User: The target is a DUF4440 domain-containing protein from Alphaproteobacteria.

Target sequence: MDDDRVWSFEESLWTADAEHYRESIDDECLMVLPTPPFVMSGAQAIEAVASTPRWSSVELTERQVARPQEGLIVVAYRARAEKDGESYEAHCTSTYRWLAHEVWRVVQHQQTPPLTSTVG

Starting nanobody, numbered sequentially: EVQLVESGGGLVQPGGSLRLSCVGSGRIDLILSVGWYRQAPGQEPEFLARISNGGNTKYADSVKGRFTISRDLAKSTVYLQMDYLKPEDTAVYYCNARLAGFGQEAWGQGTQVTVSS

This is the structural model for those sequences.
């Protein structure tokens, strides 16, 4: 999977529905998100997306792709997602594994929003 | 987990005022915005007002000028001040938090507002 297709795929995971997740998320996927239950299986992520109006758009910047071995892709990036004039920002990673010809699935995703402090 | 609890509903005469409160608890640092919605029996939920983490507000045209959303960060509370209430404002009022991550939402249980003479 070339870099342009990697980034299109990653963008689709921010905006697409649960059917897309069922096709994209590996059975062994683990995710860490900044919302309960924080640590999620792929099945839990699919369920969360099914009950969630998704982000309408996302911009990925600070993009890096690593291919540490054949059949494994790691991405890191900054995301800025938007919906209804609201934005959400996080630095993220995802990992994909190759399963078959032209079939890649997500095995890992993490979002790290910026630290904000209200302690004076 | 993020939990929201509404209060301040009740019976009020037309032309009267009420202030609703939405108190957040748990990981409220993960909340991007808080909004108010209402639902009358047999109808779809209606958006009323929303306040973002940065303090920006948005209102539905149907309530603009009569309803005011505000917050007290120290109390983890969002308010909906409702003035010049009309019988058509009768509904269950819900607060809603939009969360980080997939865009997930949390809802309170609702508070009944009844505008009747």
């Amino acid at each position: 999977m070339d870099d342009d297709r990697v980034w299109s795929f990653e963008e689709s995971l921010w905006t697409a529905d649960a059917e897309h997740y069922r096709e994209s998320i590996d059975d062994e996927c683990l995710m860490v998100l900044p919302t309960p239950p924080f640590v999620m299986s792929g099945a839990q992520a699919i369920e969360a997306v099914a009950s969630t109006p998704r982000w309408s758009s996302v911009e990925l910047t600070e993009r890096q792709v690593a291919r540490p071995q054949e059949g494994l892709i790691v991405v890191a990036y900054r995301a800025r997602a938007e919906k209804d004039g609201e934005s959400y920002e996080a630095h993220c990673t995802s990992t994909y594994r190759w399963l078959a010809h032209e079939v890649w699935r997500v095995v890992q995703h993490q979002q790290t929003p910026p630290l904000t402090s209200t302690v004076g | 987990e993020v939990q929201l609890v509404e209060s301040g509903g009740g019976l009020v005469q037309p032309g009267g005022s009420l202030r609703l409160s939405c108190v957040g608890s748990g990981r409220i640092d993960l909340i991007l915005s808080v909004g108010w919605y209402r639902q009358a029996p047999g109808q779809e939920p209606e958006f009323l007002a929303r306040i973002s983490n940065g303090g920006n507000t948005k209102y539905a045209d149907s309530v603009k000028g009569r309803f005011t959303i505000s917050r007290d960060l120290a109390k983890s509370t969002v308010y909906l001040q409702m003035d010049y209430l009309k019988p058509e404002d009768t509904a269950v009022y819900y607060c809603n938090a939009r969360l980080a991550g997939f865009g997930q939402e949390a809802w309170g249980q609702g508070t009944q507002v009844t505008v009747s003479s």

Model: All structures and binding effects here are predictions; none of these binders has been made or tested.

User: What do S33K and G101A do to the nanobody?

Model: The mutant ranks far lower, with no reliable binding pose. Originally, S33 in CDR1 hydrogen-bonds to target E86, and the backbone of G101 in CDR3 to target W55. Lysine could pair with glutamate but may be too long here, while alanine restricts a backbone that glycine leaves flexible.

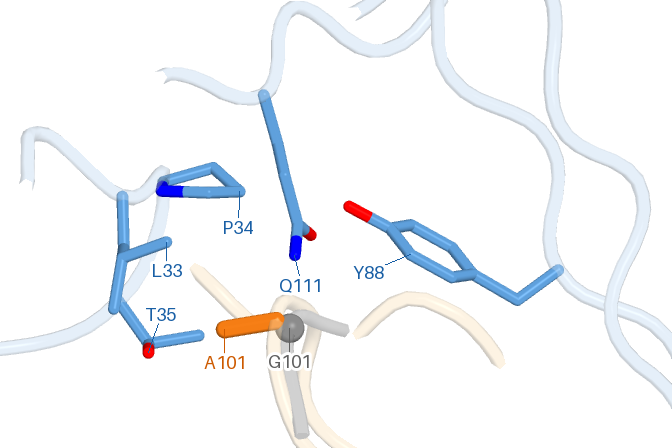
G101A near target L33, P34 and Y88, with the old side chain gray, the new one orange and the target blue. Only one of the repeated predictions is pictured each time, with dashes for its possible hydrogen bonds; some don't hold up in repeat predictions, and the text doesn't count them.

User: And L32N with G103D?

Model: That pair is computed to be strongly unfavorable, and its placement is uncertain. L32 in CDR1 rests against target Y88, a hydrophobic contact that asparagine probably suits poorly. G103 only grazes target T52, P53 and W55, but aspartate adds both bulk and charge there.

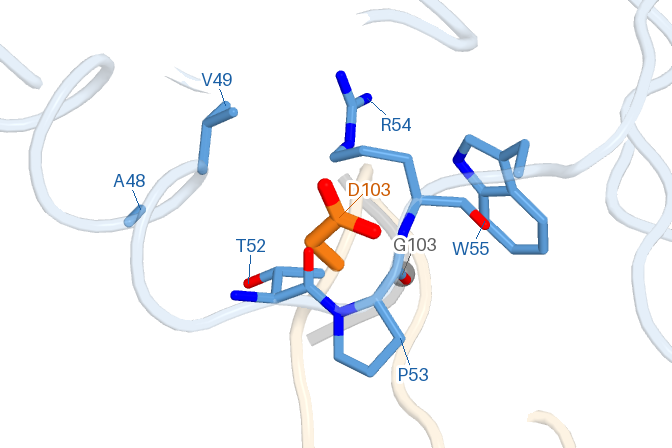
G103D, overlaid on the baseline pose, near target T52, P53 and W55.

User: How about R98P, A100G and G103A in CDR3?

Model: This is expected to be a much weaker binder, and it finds no convincing pose. R98 forms salt bridges with target D84 and E86, despite the like charge of nearby K83, and proline cannot replace them. A100G also removes the methyl that touches target P34 and Y88, leaving the effect of G103A unclear.

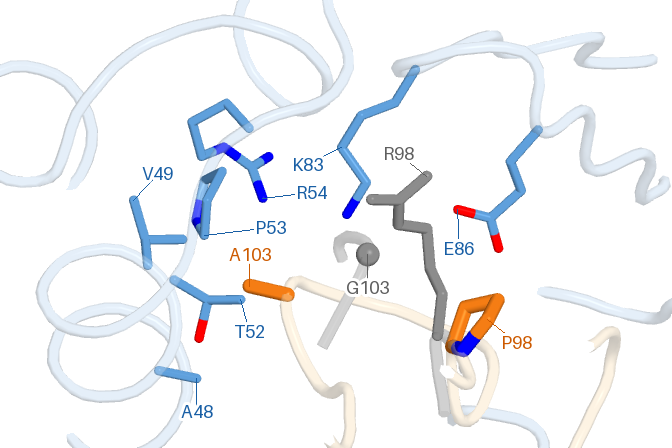
G103A and R98P with target T52, P53, K83 and E86.

User: What about A100G, G101D and F102L?

Model: They rank far lower and leave the complex ill-defined. F102 sits among target Y21, M31, L33, M40, A45, A48, V49 and R54, a largely hydrophobic pocket that leucine may underfill. The other substitutions trim a packing side chain and put a charge next door.

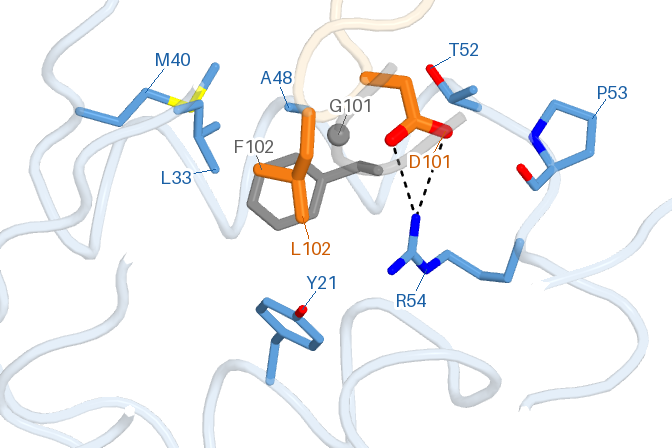
F102L and G101D with target Y21, L33, M40 and R54.

User: What happens with R27A, L32M and S52D?

Model: The mutant ranks higher and becomes the baseline. M32 keeps the contact with target Y88 and adds W55 and E86, plausibly because methionine is longer and more flexible than leucine. Position 27 in CDR1 shifts from target F38 to P36, which binder E1 releases. In CDR2, S52 skims target E86, whereas D52 makes no lasting contact. The gain belongs to the set as a whole.

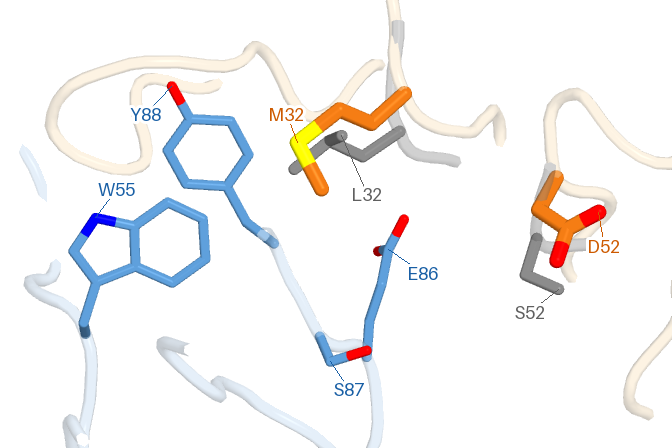
L32M and S52D with target W55, E86 and Y88.

User: On that baseline, what do G101V and F102M do?

Model: The computed effect is very unfavorable, with no trustworthy pose. Both original residues hydrogen-bond to target W55 through the backbone. Branched valine may distort that arrangement, and methionine, though hydrophobic, lacks the flat ring that occupies the pocket.

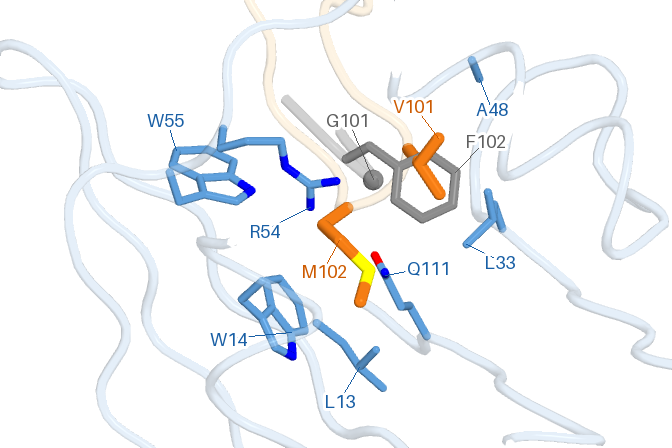
F102M and G101V with target W14, L33, R54 and W55.

User: And the conservative pair S33T and L99V?

Model: It ranks far lower. T33 keeps the hydrogen bond to target E86 and also presses against it, while V99 still brushes target T35 but no longer W55. Binder M32 loses target E86 and F102 loses target M31, yet other contacts form, including a hydrogen bond from binder R50 to the target's D84 backbone. These shifts don't readily explain so large a drop.

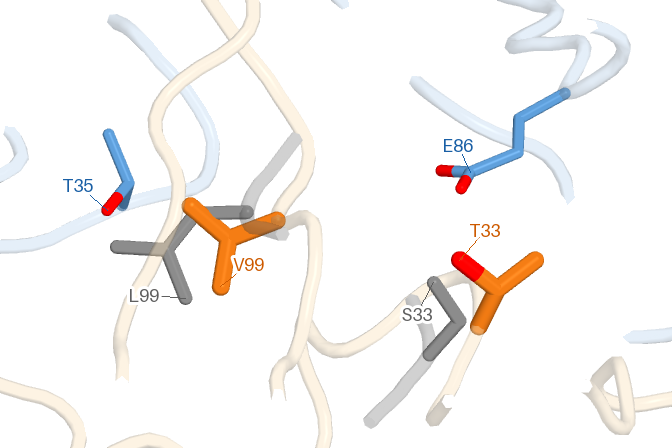
S33T and L99V with target T35 and E86.

User: How do G101S and E105I fare?

Model: A much weaker binder is expected, with no settled position on the target. In the baseline, E105 in CDR3 forms a salt bridge with target K83, which isoleucine cannot do. Even a small serine may also disturb the backbone bond from G101 to target W55.

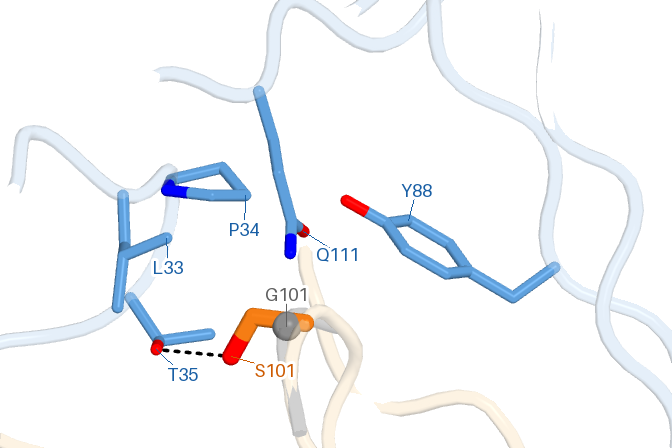
G101S near target L33, P34 and Y88.

User: What about A100P with G103S?

Model: Together they are computed to be favorable, and both carry forward. P100 keeps alanine's contacts with target P34 and Y88, and its ring may stiffen the loop in a useful shape. S103 retains glycine's backbone bond to target K83, adds hydrogen bonds to K83 and the P53 backbone, and leans on W55 and K83. Binder F102 trades its backbone bond to target W55 for packing against R54.

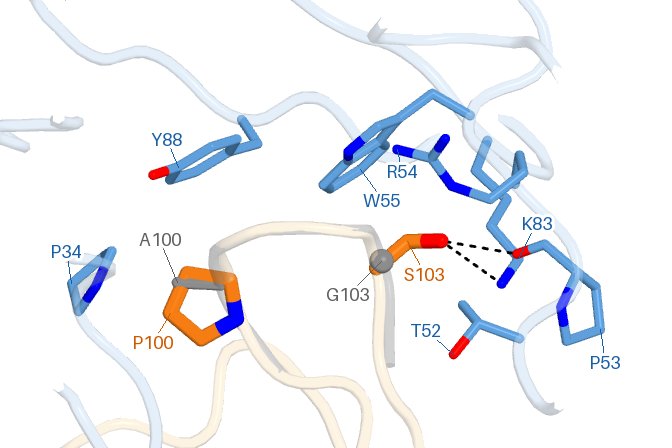
G103S and A100P with target P34, P53, W55, K83 and Y88.

User: Suppose those positions change again, to P100S and S103K?

Model: The result ranks far lower and cannot be placed reliably. Serine at 100 gives up a rigid, nonpolar contact with target P34 and Y88. Lysine at 103 replaces a hydrogen-bond partner of target K83 with a positive charge that may repel it.

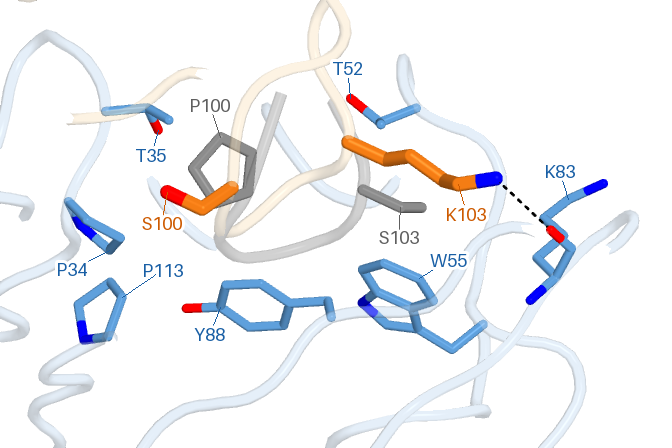
S103K and P100S with target P34, W55, K83 and Y88.

User: How about L30V, L99V and F102Y?

Model: This combination is computed to be highly unfavorable, and the pose becomes uncertain. L30 in CDR1 lies against target P34, P36 and F38, and L99 against target T35; valine shortens both. Tyrosine keeps the ring at 102, but its hydroxyl may be hard to bury in the hydrophobic pocket.

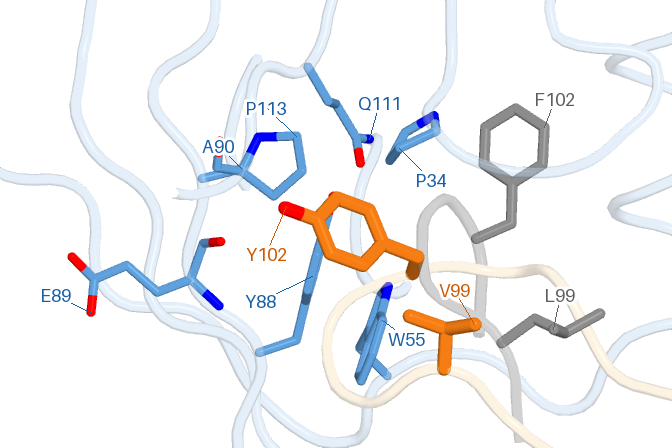
F102Y and L99V, overlaid on the baseline pose, with target P34, W55 and Y88.

User: And L30R, G101I and E105W?

Model: Binding is expected to be far weaker, with no clear docking arrangement. Arginine brings charge to the nonpolar patch around target F38, isoleucine may crowd the loop at 101, and tryptophan forfeits the salt bridge to target K83. Any of these could contribute.

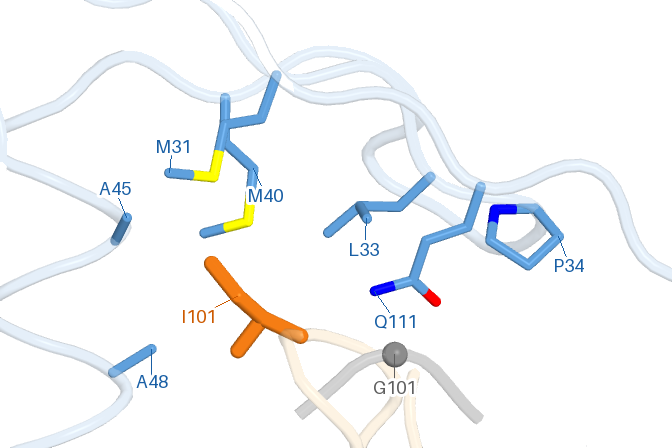
G101I near target M31, L33, P34 and M40.

User: What do R98Y and L99S do?

Model: They rank far below the baseline and yield no dependable pose. Tyrosine has no positive charge to offer target D84 and E86, and serine removes most of the side chain resting on target T35.

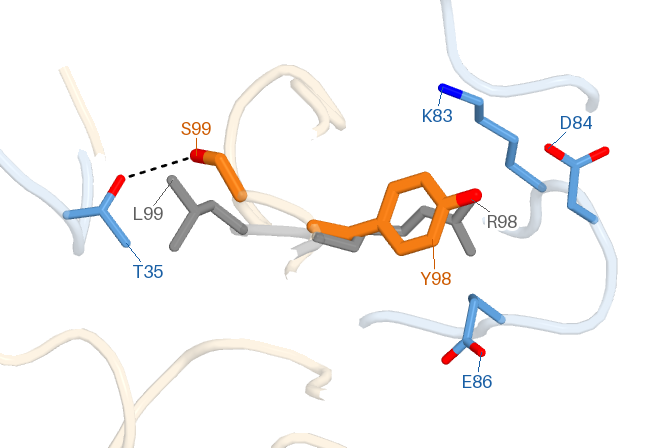
R98Y and L99S with target T35, D84 and E86.

User: What about L30G and S103G?

Model: This mutant is expected to be a stronger binder and takes over as the baseline. G30 gives up leucine's contacts with target P34, P36 and F38, and G103 keeps only the backbone bond to target K83. Binder F102 regains its backbone bond to target W55 while losing its packing against R54. With mostly losses, the contacts don't explain the gain, but neither removed side chain appears essential.

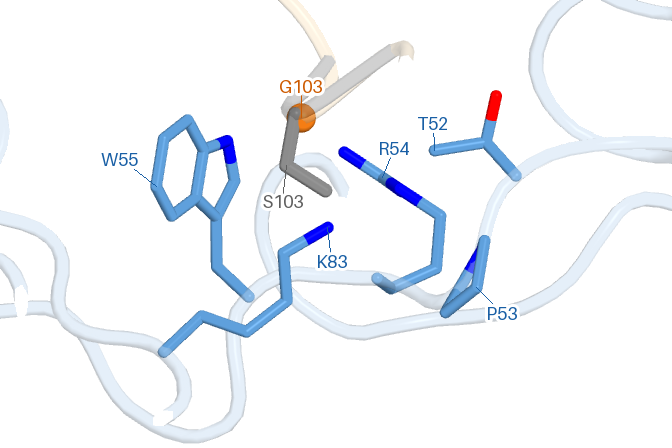
S103G near target P53, W55 and K83.

User: How do F102D and G103Q compare with that?

Model: They rank far lower, without a credible pose. Aspartate in place of the phenyl ring would bury a charge among target M31, L33 and V49, which is usually costly. Glutamine adds bulk where the backbone meets target K83.

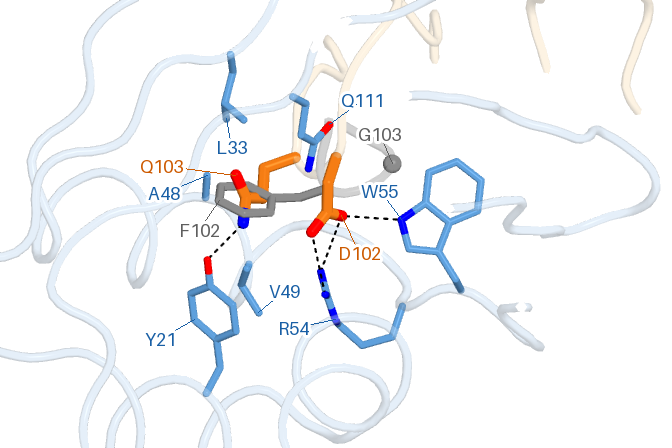
F102D and G103Q with target Y21, L33, V49 and W55.

User: And G101Y, F102V and Q104L?

Model: The trio is computed to be strongly unfavorable, and no binding mode stands out. A ring at 101 evidently doesn't compensate for shrinking 102, and it may disrupt the backbone bonds to target W55. Q104 only skirts target L33, T35, M40 and T52, so its role is unclear.

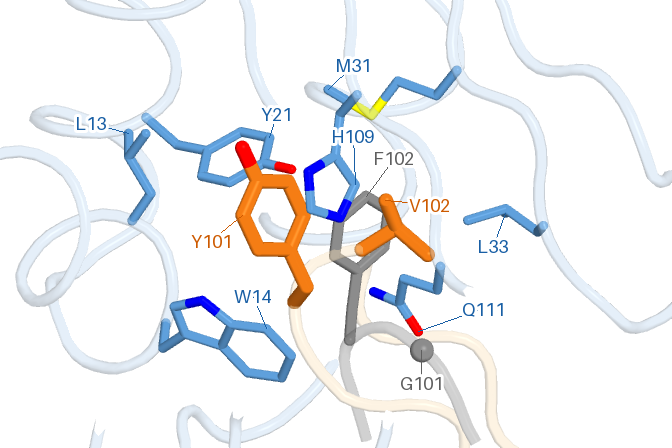
F102V and G101Y with target W14, Y21, M31 and L33.

User: What happens with R98N and L99I?

Model: The mutant ranks far lower. N98 hydrogen-bonds to target E86, but both salt bridges are gone, the likeliest cause. I99 still touches target T35, while binder P100 swaps a backbone bond to T35 for packing. Binder G101 gains a backbone bond to target Q111, and A27 loses target P36.

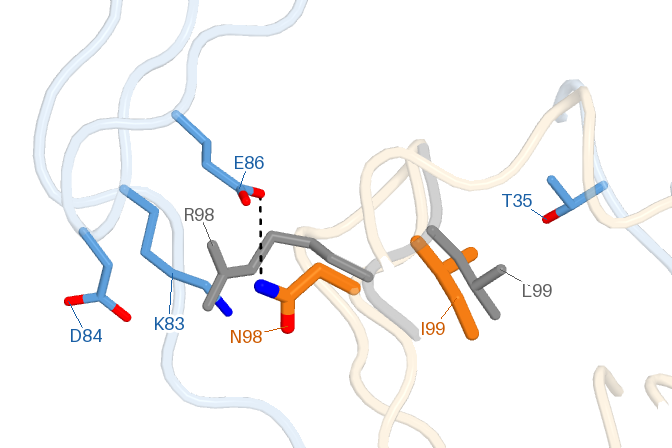
R98N and L99I with target T35, K83, D84 and E86.

User: How about P100D and F102H?

Model: A far weaker binder is expected, and its orientation is unresolved. Aspartate puts charge where proline meets target P34 and Y88. Histidine is aromatic, but probably too polar for the pocket that holds F102.

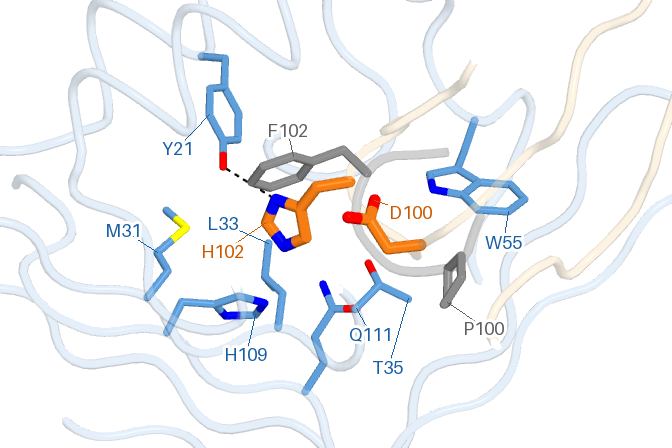
F102H and P100D with target Y21, M31, L33 and T35.

User: And S33Y with R50M?

Model: These are computed to be very unfavorable, giving no reliable complex. Tyrosine probably cannot put its hydroxyl where serine's meets target E86. R50 in CDR2 only just reaches E86, but methionine removes a positive charge near that acidic patch.

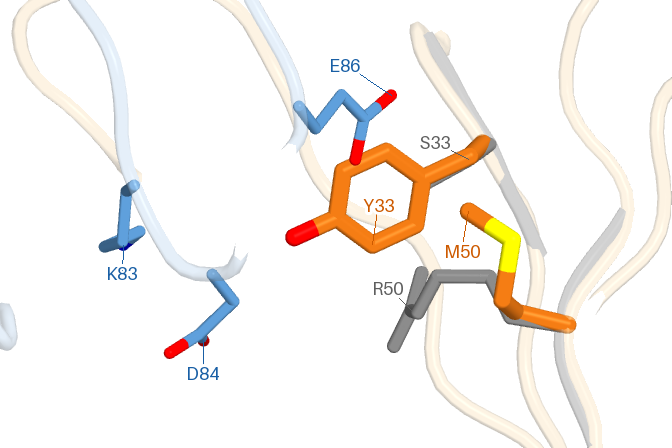
S33Y and R50M, overlaid on the baseline pose, with target K83, D84 and E86.

User: Which design ranks highest overall?

Model: The one carrying R27A, L30G, L32M, S52D and A100P, with position 103 back at glycine. It ranks far above the start and has a confidently predicted interface.

Its sequence: EVQLVESGGGLVQPGGSLRLSCVGSGAIDGIMSVGWYRQAPGQEPEFLARIDNGGNTKYADSVKGRFTISRDLAKSTVYLQMDYLKPEDTAVYYCNARLPGFGQEAWGQGTQVTVSS

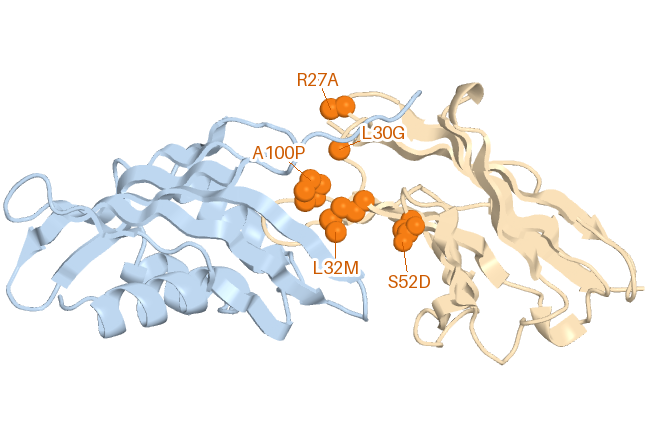
The final complex, with the target pale blue, the binder pale orange and side chains that differ from the start as orange spheres.

User: What does this target want from a binder?

Model: The predictions favor a CDR3 that sets a phenyl ring, F102, into the hydrophobic pocket around target Y21, M31, L33, M40 and V49, with backbone bonds to R54 and W55. Around that ring, they favor proline at 100 against target P34 and Y88, glycine at 101, and glycine or serine at 103. L99 rests on target T35, while R98 pairs with target D84 and E86, and E105 with target K83. In CDR1, they favor a flexible hydrophobic M32 against target W55 and Y88, and a small hydroxyl, S33, for target E86. Positions 27 and 30 can be small.

They argue against replacing G101 or F102, removing the charges at 98 or 105, putting polar residues at 100, or enlarging 33, and even conservative swaps at 99 appear only in lower-ranking mutants. Because every mutant combines substitutions, these preferences are inferences from patterns, and no single effect is isolated.